# Shaping a helical minibinder against a CENP-V/GFA domain

Nonpolar side chains on a protein surface offer a binder something to bury, but the polar groups among them need partners once water is displaced. That is the problem posed by this site on a CENP-V/GFA domain-containing protein from Pseudomonadota. All structures and binding effects here are computed estimates, with no experiment behind them.

Target: MGFTGQCRCGRVHLQLRTETLAPLYACHCLDCQRWSGSAFALHMLCSAQAVDVSGDTLSYSHAHDGQISTQYACGTCFTRLFNETTAAPGMRVVRAGVLDGAERLTPMAHIWVARKQSWVSLPEGIAQWPQSPTPEAFASALSEQTLTSTPPPAALD

Starting binder, 91 residues: QEEDSEESERDKKKRRLLRMIERLRKRLRKAKKDGSGKASKAEQEQLEILLPLLQAAWKALEEEEEAESTDGDSKEDKKEARKKAASWIWQ

A model of the two together, with the target as the first chain:
């Protein structure tokens, strides 16, 4: 069983071999606003092994203090798809908006709410942090919640 | 009287983190034994994401410990670098 996604032009496809689309989170930092061209970016934290990618991609790498973050986008239409970082090896952060059925997704957590645009309202009681959480705080919040949401419909036949 | 030191606080964090890692490892083993049900697979997937995050937190505490065994300037630079690297995980 799995979930599918694609870039805007359809040339790059993602296959997620997961039972759920959790964990999903929104990052409101200014960099994510720039990268998305939106009020926030919606991210899904995946094991890299669970994410198959087909089609031609371009990458952009940013190095700092011995760590590298690499963003991947469609080589044709520039839709951003996922990123990896050497600070969390074996993980891929997928841009949740590229998933089929993404309109039904709800983030379970919000980070960098210190930069949240004022018109965005957060659900009462939702996990949130003014800046980045520590990994243990994030893991604790996720382990206390039911991560399931309505999965997007599978791609056709 | 007891005094909370930076080392004592780090030791407390390491104990909590180890306890959480062990708890999640036990849950993962149980989920694998309980079979291939959808709820069991979802728990496996969640735990396979959370454990590496906690292991990264453990590694950061070890690096903080090493930095405190060096000169103060080196300690400050390493602390700043770890803070910046952690923020990149989420973006």
């Amino acid at each position: 069983m799995g979930f599918t996604g694609q870039c805007r032009c359809g040339r790059v496809h993602l296959q997620l071999r997961t039972e759920t689309l959790a964990p999903l989170y929104a990052c409101h930092c200014l960099d994510c606003q720039r990268w998305s061209g939106s009020a926030f970016a919606l991210h899904m934290l995946c094991s890299a092994q669970a994410v198959d990618v087909s089609g031609d991609t371009l990458s952009y790498s940013h190095a700092h203090d011995g760590q590298i973050s690499t963003q991947y986008a469609c080589g044709t239409c520039f839709t951003r798809l996922f990123n990896e970082t050497t600070a969390a090896p074996g993980m891929r952060v997928v841009r949740a908006g590229v998933l089929d059925g993404a309109e039904r997704l709800t983030p379970m957590a919000h980070i960098w709410v210190a930069r949240k645009q004022s018109w965005v309202s957060l659900p009462e009681g939702i996990a949130q942090w003014p800046q980045s959480p520590t990994p243990e705080a994030f893991a604790s919040a996720l382990s206390e919640q039911t991560l399931t949401s309505t999965p997007p419909p599978a791609a056709l036949d | 009287q007891e005094e909370d030191s930076e080392e004592s606080e780090r030791d407390k964090k390491k104990r909590r983190l180890l306890r959480m890692i062990e708890r999640l490892r036990k849950r993962l083993r149980k989920a694998k034994k309980d079979g291939s049900g959808k709820a069991s697979k979802a728990e496996q997937e969640q735990l396979e994401i959370l454990l590496p995050l906690l292991q990264a937190a453990w590694k950061a505490l070890e690096e903080e410990e090493e930095a405190e065994s060096t000169d103060g300037d080196s300690k400050e630079d390493k602390k700043e670098a770890r803070k910046k690297a952690a923020s990149w995980i989420w973006q």

Each step mutates the template, meaning the best design so far. Mutations always refer to the binder.

## Step 1: Q46E, I49V, L54M, A57L

All four positions lie in helix 2, and their contacts are unknown because the starting binder has no reliable placement. The set leaves a weaker predicted binder and is dropped. The variant cannot be placed either, so no structural explanation is available.

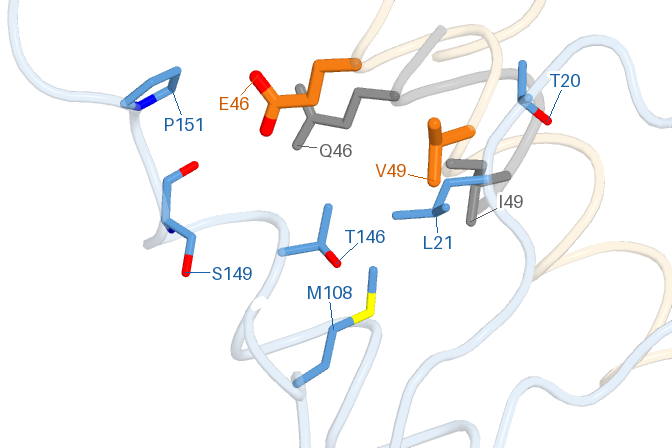
I49V and Q46E near target T20, L21 and M108, with the old binder overlaid on the new pose, old side chains gray, new ones orange and target residues blue. Only one of the repeated predictions is pictured each time, with dashes for its possible hydrogen bonds; some don't hold up in repeat predictions, and the text doesn't count them.

## Step 2: R27Y, L53I, A56P

R27 is in helix 1, and L53 and A56 are in helix 2, again without known partners. After these mutations, the binder is predicted to hold the target more loosely than the template, which stays. Placement remains uncertain. Proline may disrupt the helix, but its effect is not isolated.

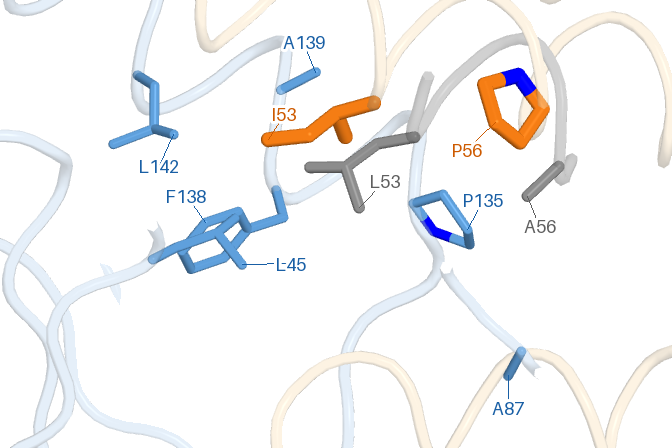
L53I and A56P with target L45, A87, P135 and F138.

## Step 3: W90F

W90, in helix 3, has no assignable contacts. The mutation is predicted to be favorable and is carried forward. The binder now docks convincingly: F90 packs against target Y25, P133, P135 and F138, and its backbone hydrogen-bonds to Y25. The smaller ring probably fits this aromatic, proline-lined patch more easily than tryptophan.

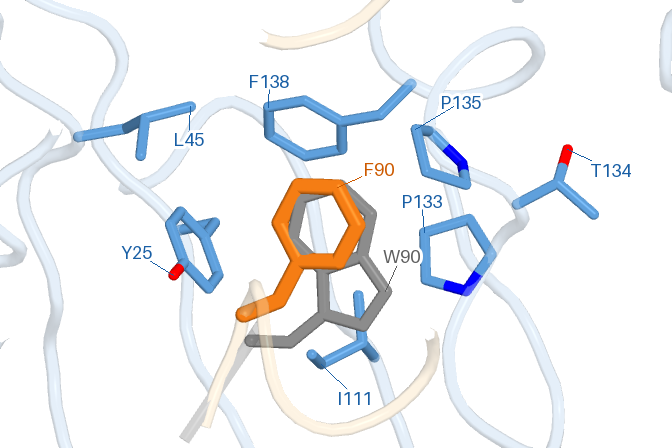
W90F among target Y25, P133, P135 and F138.

## Step 4: Q46L

Q46, in helix 2, touches and hydrogen-bonds to target T146. Computed binding is tighter with leucine, which joins the template. L46 rests on target P23, while binder I49 gains target C46 and S47, and binder R27 bonds to the target's S143 backbone. Some neighboring packing is lost, but nonpolar contact with the proline ring plausibly helps the helix settle.

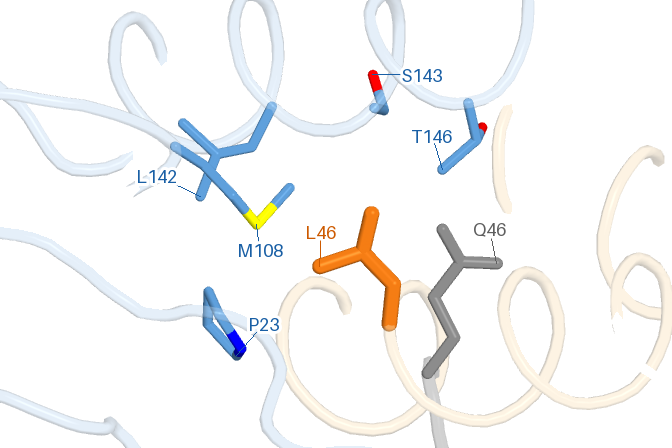
Q46L with target P23, L142 and T146.

## Step 5: W88M

W88, in helix 3, lies against target H64. The variant is predicted to bind about as well, so the template stands. Methionine contacts target S69 instead, and binder S87 and Q91 lose hydrogen bonds to target S132, with Q91 also releasing W112. Neither the indole ring nor those bonds appear essential.

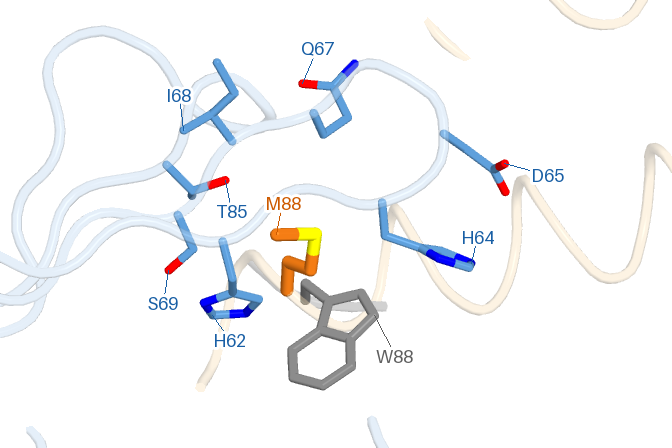
W88M near target H64, Q67 and S69.

## Step 6: E43D, I49T, L50F, A85M

In helix 2, E43 has no stable partner, I49 covers target P23, L45, C46 and S47, and L50 meets target F138, A139 and S143. A85, in helix 3, touches target D65 and Q67. Together the mutations leave a much weaker predicted binder and are discarded.

The pose shifts. T49 keeps only target P23 and L45, F50 spreads onto those same residues, and D43 and M85 make no lasting contact. A smaller, polar residue beside a bulkier one may unseat helix 2, though the blame cannot be apportioned.

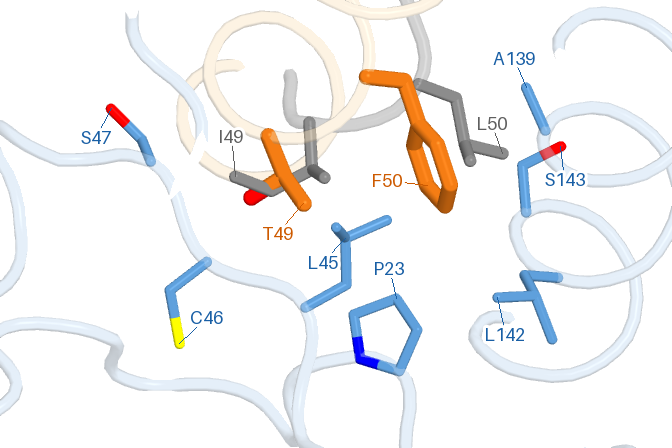
L50F and I49T with target P23, L45, C46 and L142.

## Step 7: L24R, E45R, L50V, P52I

L24, in helix 1, grazes target S143. In helix 2, E45 packs against target T18 and E19 and hydrogen-bonds to E19 and T20, L50 sits on target F138, A139 and S143, and P52 brushes target M91. After these mutations, the predicted hold is about as tight as before, and the template is retained.

R45 keeps only target T18, and V50 touches just target L142. However, R24 bonds to target S143 and I52 packs against target S47 and M91, so gains may offset losses.

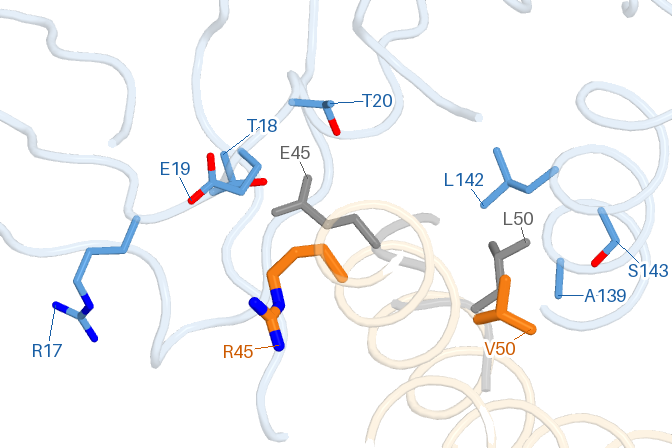
E45R and L50V with target T18, E19, T20 and L142.

## Step 8: A42E, I49M, A57T

Along helix 2, A42 skims target T20, I49 covers target P23 and L45 through S47, and A57 touches target P135. The combination is predicted to be unfavorable and is set aside. E42 finds no partner, T57 stays on target P135, and M49 reaches target T18 but leaves L45 and S47. Binder E45 also loses its bond to the target's E19 backbone. Poorer seating of this end of the helix is one possible cause.

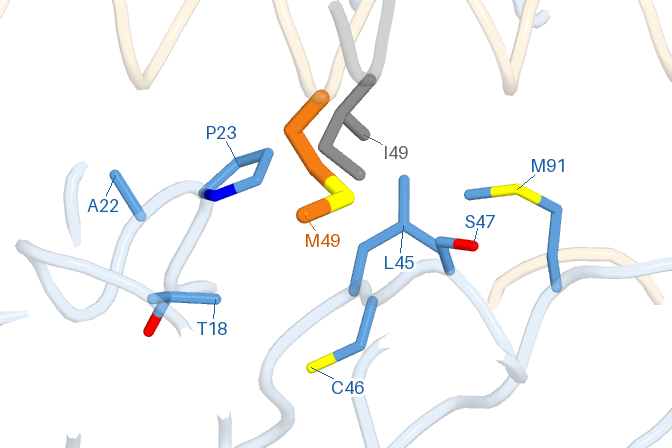
I49M with target T18, P23, L45, C46 and S47.

## Step 9: L47F

L47, in helix 2, makes only glancing contact with target S143. Computed binding is weaker with phenylalanine, so leucine stays. The ring is equally peripheral, and binder L46 even gains target T146. The contacts do not explain the loss.

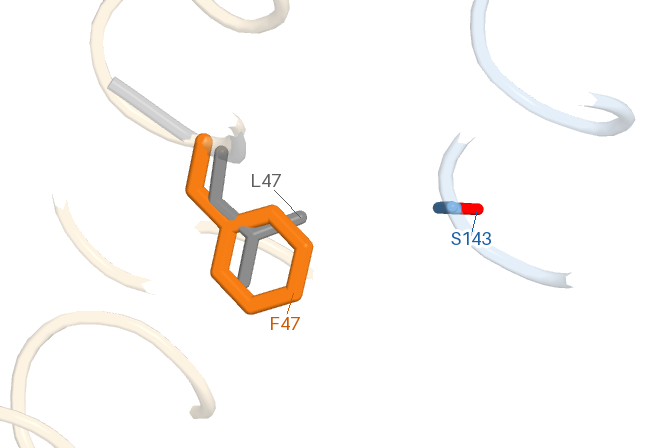
L47F beside target S143.

## Step 10: K30R, S87A, W88M

K30, in helix 1, has no regular partner. In helix 3, the S87 backbone bonds to target S132 and W88 touches target H64. This variant is expected to bind about as well and is not adopted. R30 stays free, A87 only brushes target S132, and binder Q91 loses its bonds to target W112 and S132. M88 extends across target H64, Q67, I68 and S69, perhaps compensating.

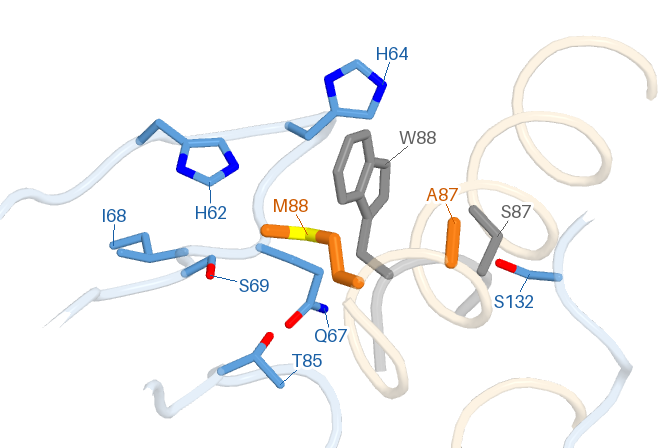
W88M and S87A with target H64, Q67, S69 and S132.

## Step 11: M20V, R27K, I49L, L53M

In helix 1, M20 touches target E136 and R27 bonds to the target's S143 backbone. In helix 2, I49 occupies its patch around target P23 and L45, and L53 meets target P135. The mutations leave a stronger predicted binder, which becomes the template.

V20 adds target S140, and K27 keeps the backbone bond while forming a salt bridge with target E144. Binder R23 also engages target S140 and E144. L49 extends to target M91, and M53 stays on P135. Charge pairing and broader packing could both contribute.

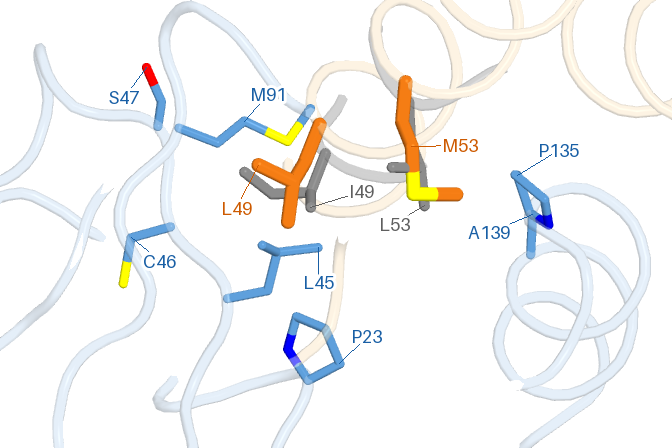
I49L and L53M with target P23, L45, M91 and P135.

## Step 12: A60K

A60, in helix 2, has no persistent target contact. After the mutation, the modeled hold is about as tight as the template's, so alanine remains. Lysine merely grazes target Q67, suggesting that it stays mostly in solvent.

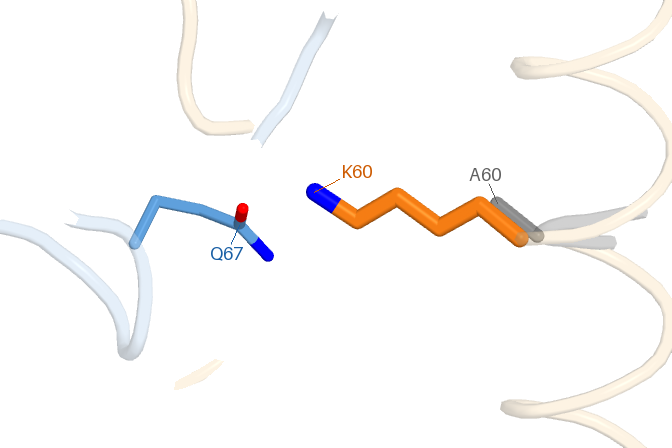
A60K near target Q67.

## Step 13: L17I, P52E, A56V

L17, in helix 1, lightly touches target E136. In helix 2, P52 brushes target M91 and A56 has no steady partner. The set is predicted to be favorable and is carried forward.

I17 packs against target E136, E52 hydrogen-bonds to target S47 and rests on M91, and V56 meets target A88 and M91. Binder L50 gains packing, although binder R23 loses its salt bridge. Removing proline might steady the helix, but the step 7 variant also removed it without net gain, so the new contacts may matter too.

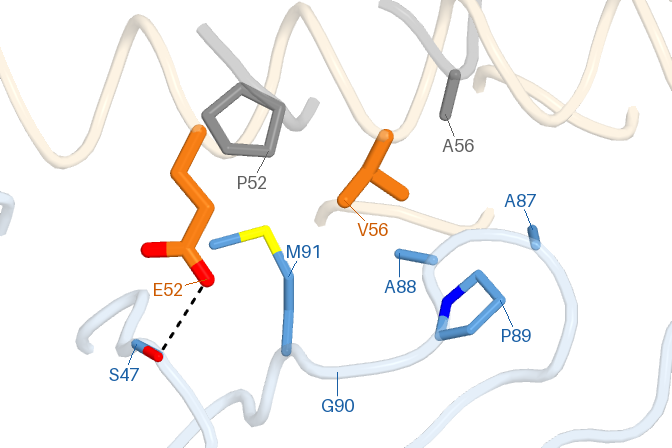
P52E and A56V with target S47, A88 and M91.

## Step 14: L24N, E45D, L46I, E52M

L24, in helix 1, now packs against target S143. In helix 2, E45 bonds to the backbone of target E19 and T20, L46 rests on target P23, and E52 bonds to target S47. Computed binding is far weaker, and the template is kept.

N24 loses contact, the shorter D45 misses the target's T20 backbone, and I46 moves to target T20 and L142. M52 touches target S47 without the hydrogen bond. Binder R16 and R23 also lose their polar links to target E136 and S140. The damage probably accumulates across both helices.

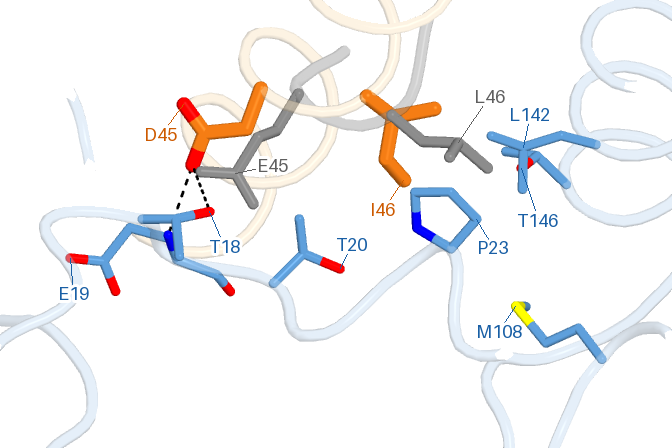
E45D and L46I with target E19, T20, P23 and L142.

## Step 15: A86P, I89R, F90H, Q91E

In helix 3, A86 is free, I89 touches target A88, and F90 fills the patch around target Y25. The terminal Q91 contacts target C27 and bonds to N83, W112 and S132. The variant is predicted to bind about as well, so the template stays.

The pose shifts: H90 moves to target C29 and W112, R89 skims target Y25, H43 and I111, and P86 remains free. E91 keeps its backbone bond to target N83 but approaches the like-charged D31. The contacts do not explain why this costs so little.

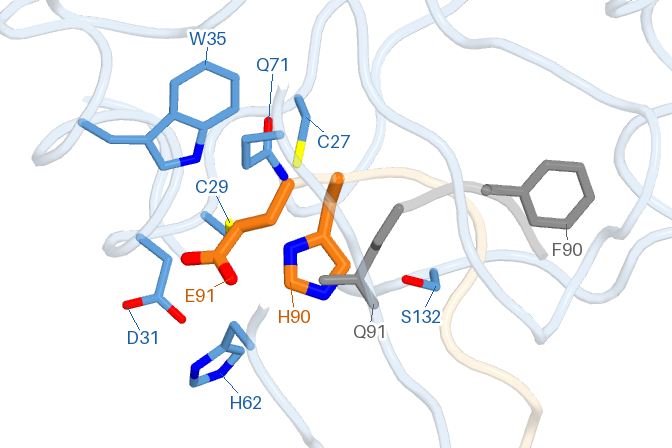
F90H and Q91E near target C29, D31 and S132, with the old binder overlaid on the new pose.

## Step 16: W88M

W88 still lies against target H64 in the current template. The mutation leaves an equally good predicted binder and is not kept. Methionine again meets target S69, while binder E52 loses its bond to target S47. Position 88 seems to accept either side chain.

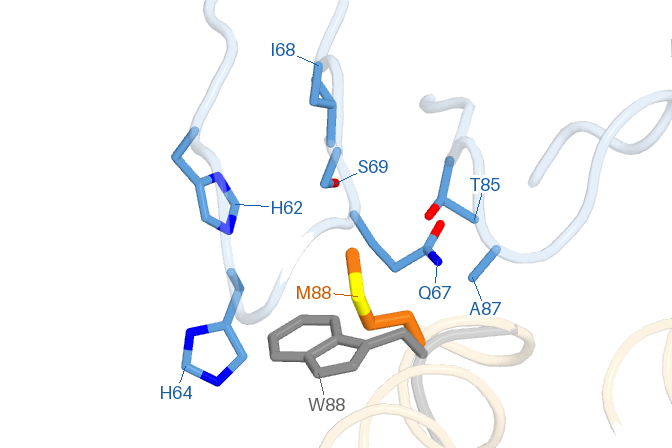
W88M with target H64, Q67 and S69.

## The final design and what the target wants

The best design comes from step 13, with a confidently modeled interface and far better predicted binding than the start. It carries L17I, M20V, R27K, Q46L, I49L, P52E, L53M, A56V and W90F.

Final binder: QEEDSEESERDKKKRRILRVIERLRKKLRKAKKDGSGKASKAEQELLELLLEMLQVAWKALEEEEEAESTDGDSKEDKKEARKKAASWIFQ

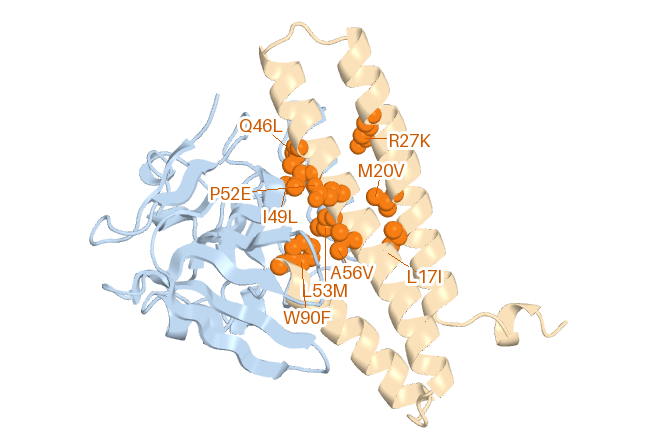
The final complex, with the target pale blue, the binder pale orange and side chains that differ from the start as orange spheres.

The predictions favor an aliphatic face on helix 2. Binder L46 and L49 cover the region around target P23, with L49 reaching L45 and M91. Binder L50, M53, L54 and A57 pack along the target's P135 to S143 stretch, and V56 meets target A88 and M91.

Around that face, they favor matched polar groups. Binder E45 reaches the backbone of target E19 and T20, and E52 bonds to target S47. On helix 1, R16 and K27 pair with target E136 and E144, and R23 bonds to target S140.

In helix 3, they favor phenylalanine over tryptophan at position 90, against target Y25, although a shifted pose tolerates a histidine-containing end. Only W90F and Q46L improve predicted binding in isolation, while binder positions 60 and 88 appear permissive.

The predictions argue against phenylalanine at binder position 47. More tentatively, because these mutations came in groups, they disfavor valine, threonine or methionine at 49, phenylalanine at 50, proline at 56, and shortening E45 while replacing its neighbor L46.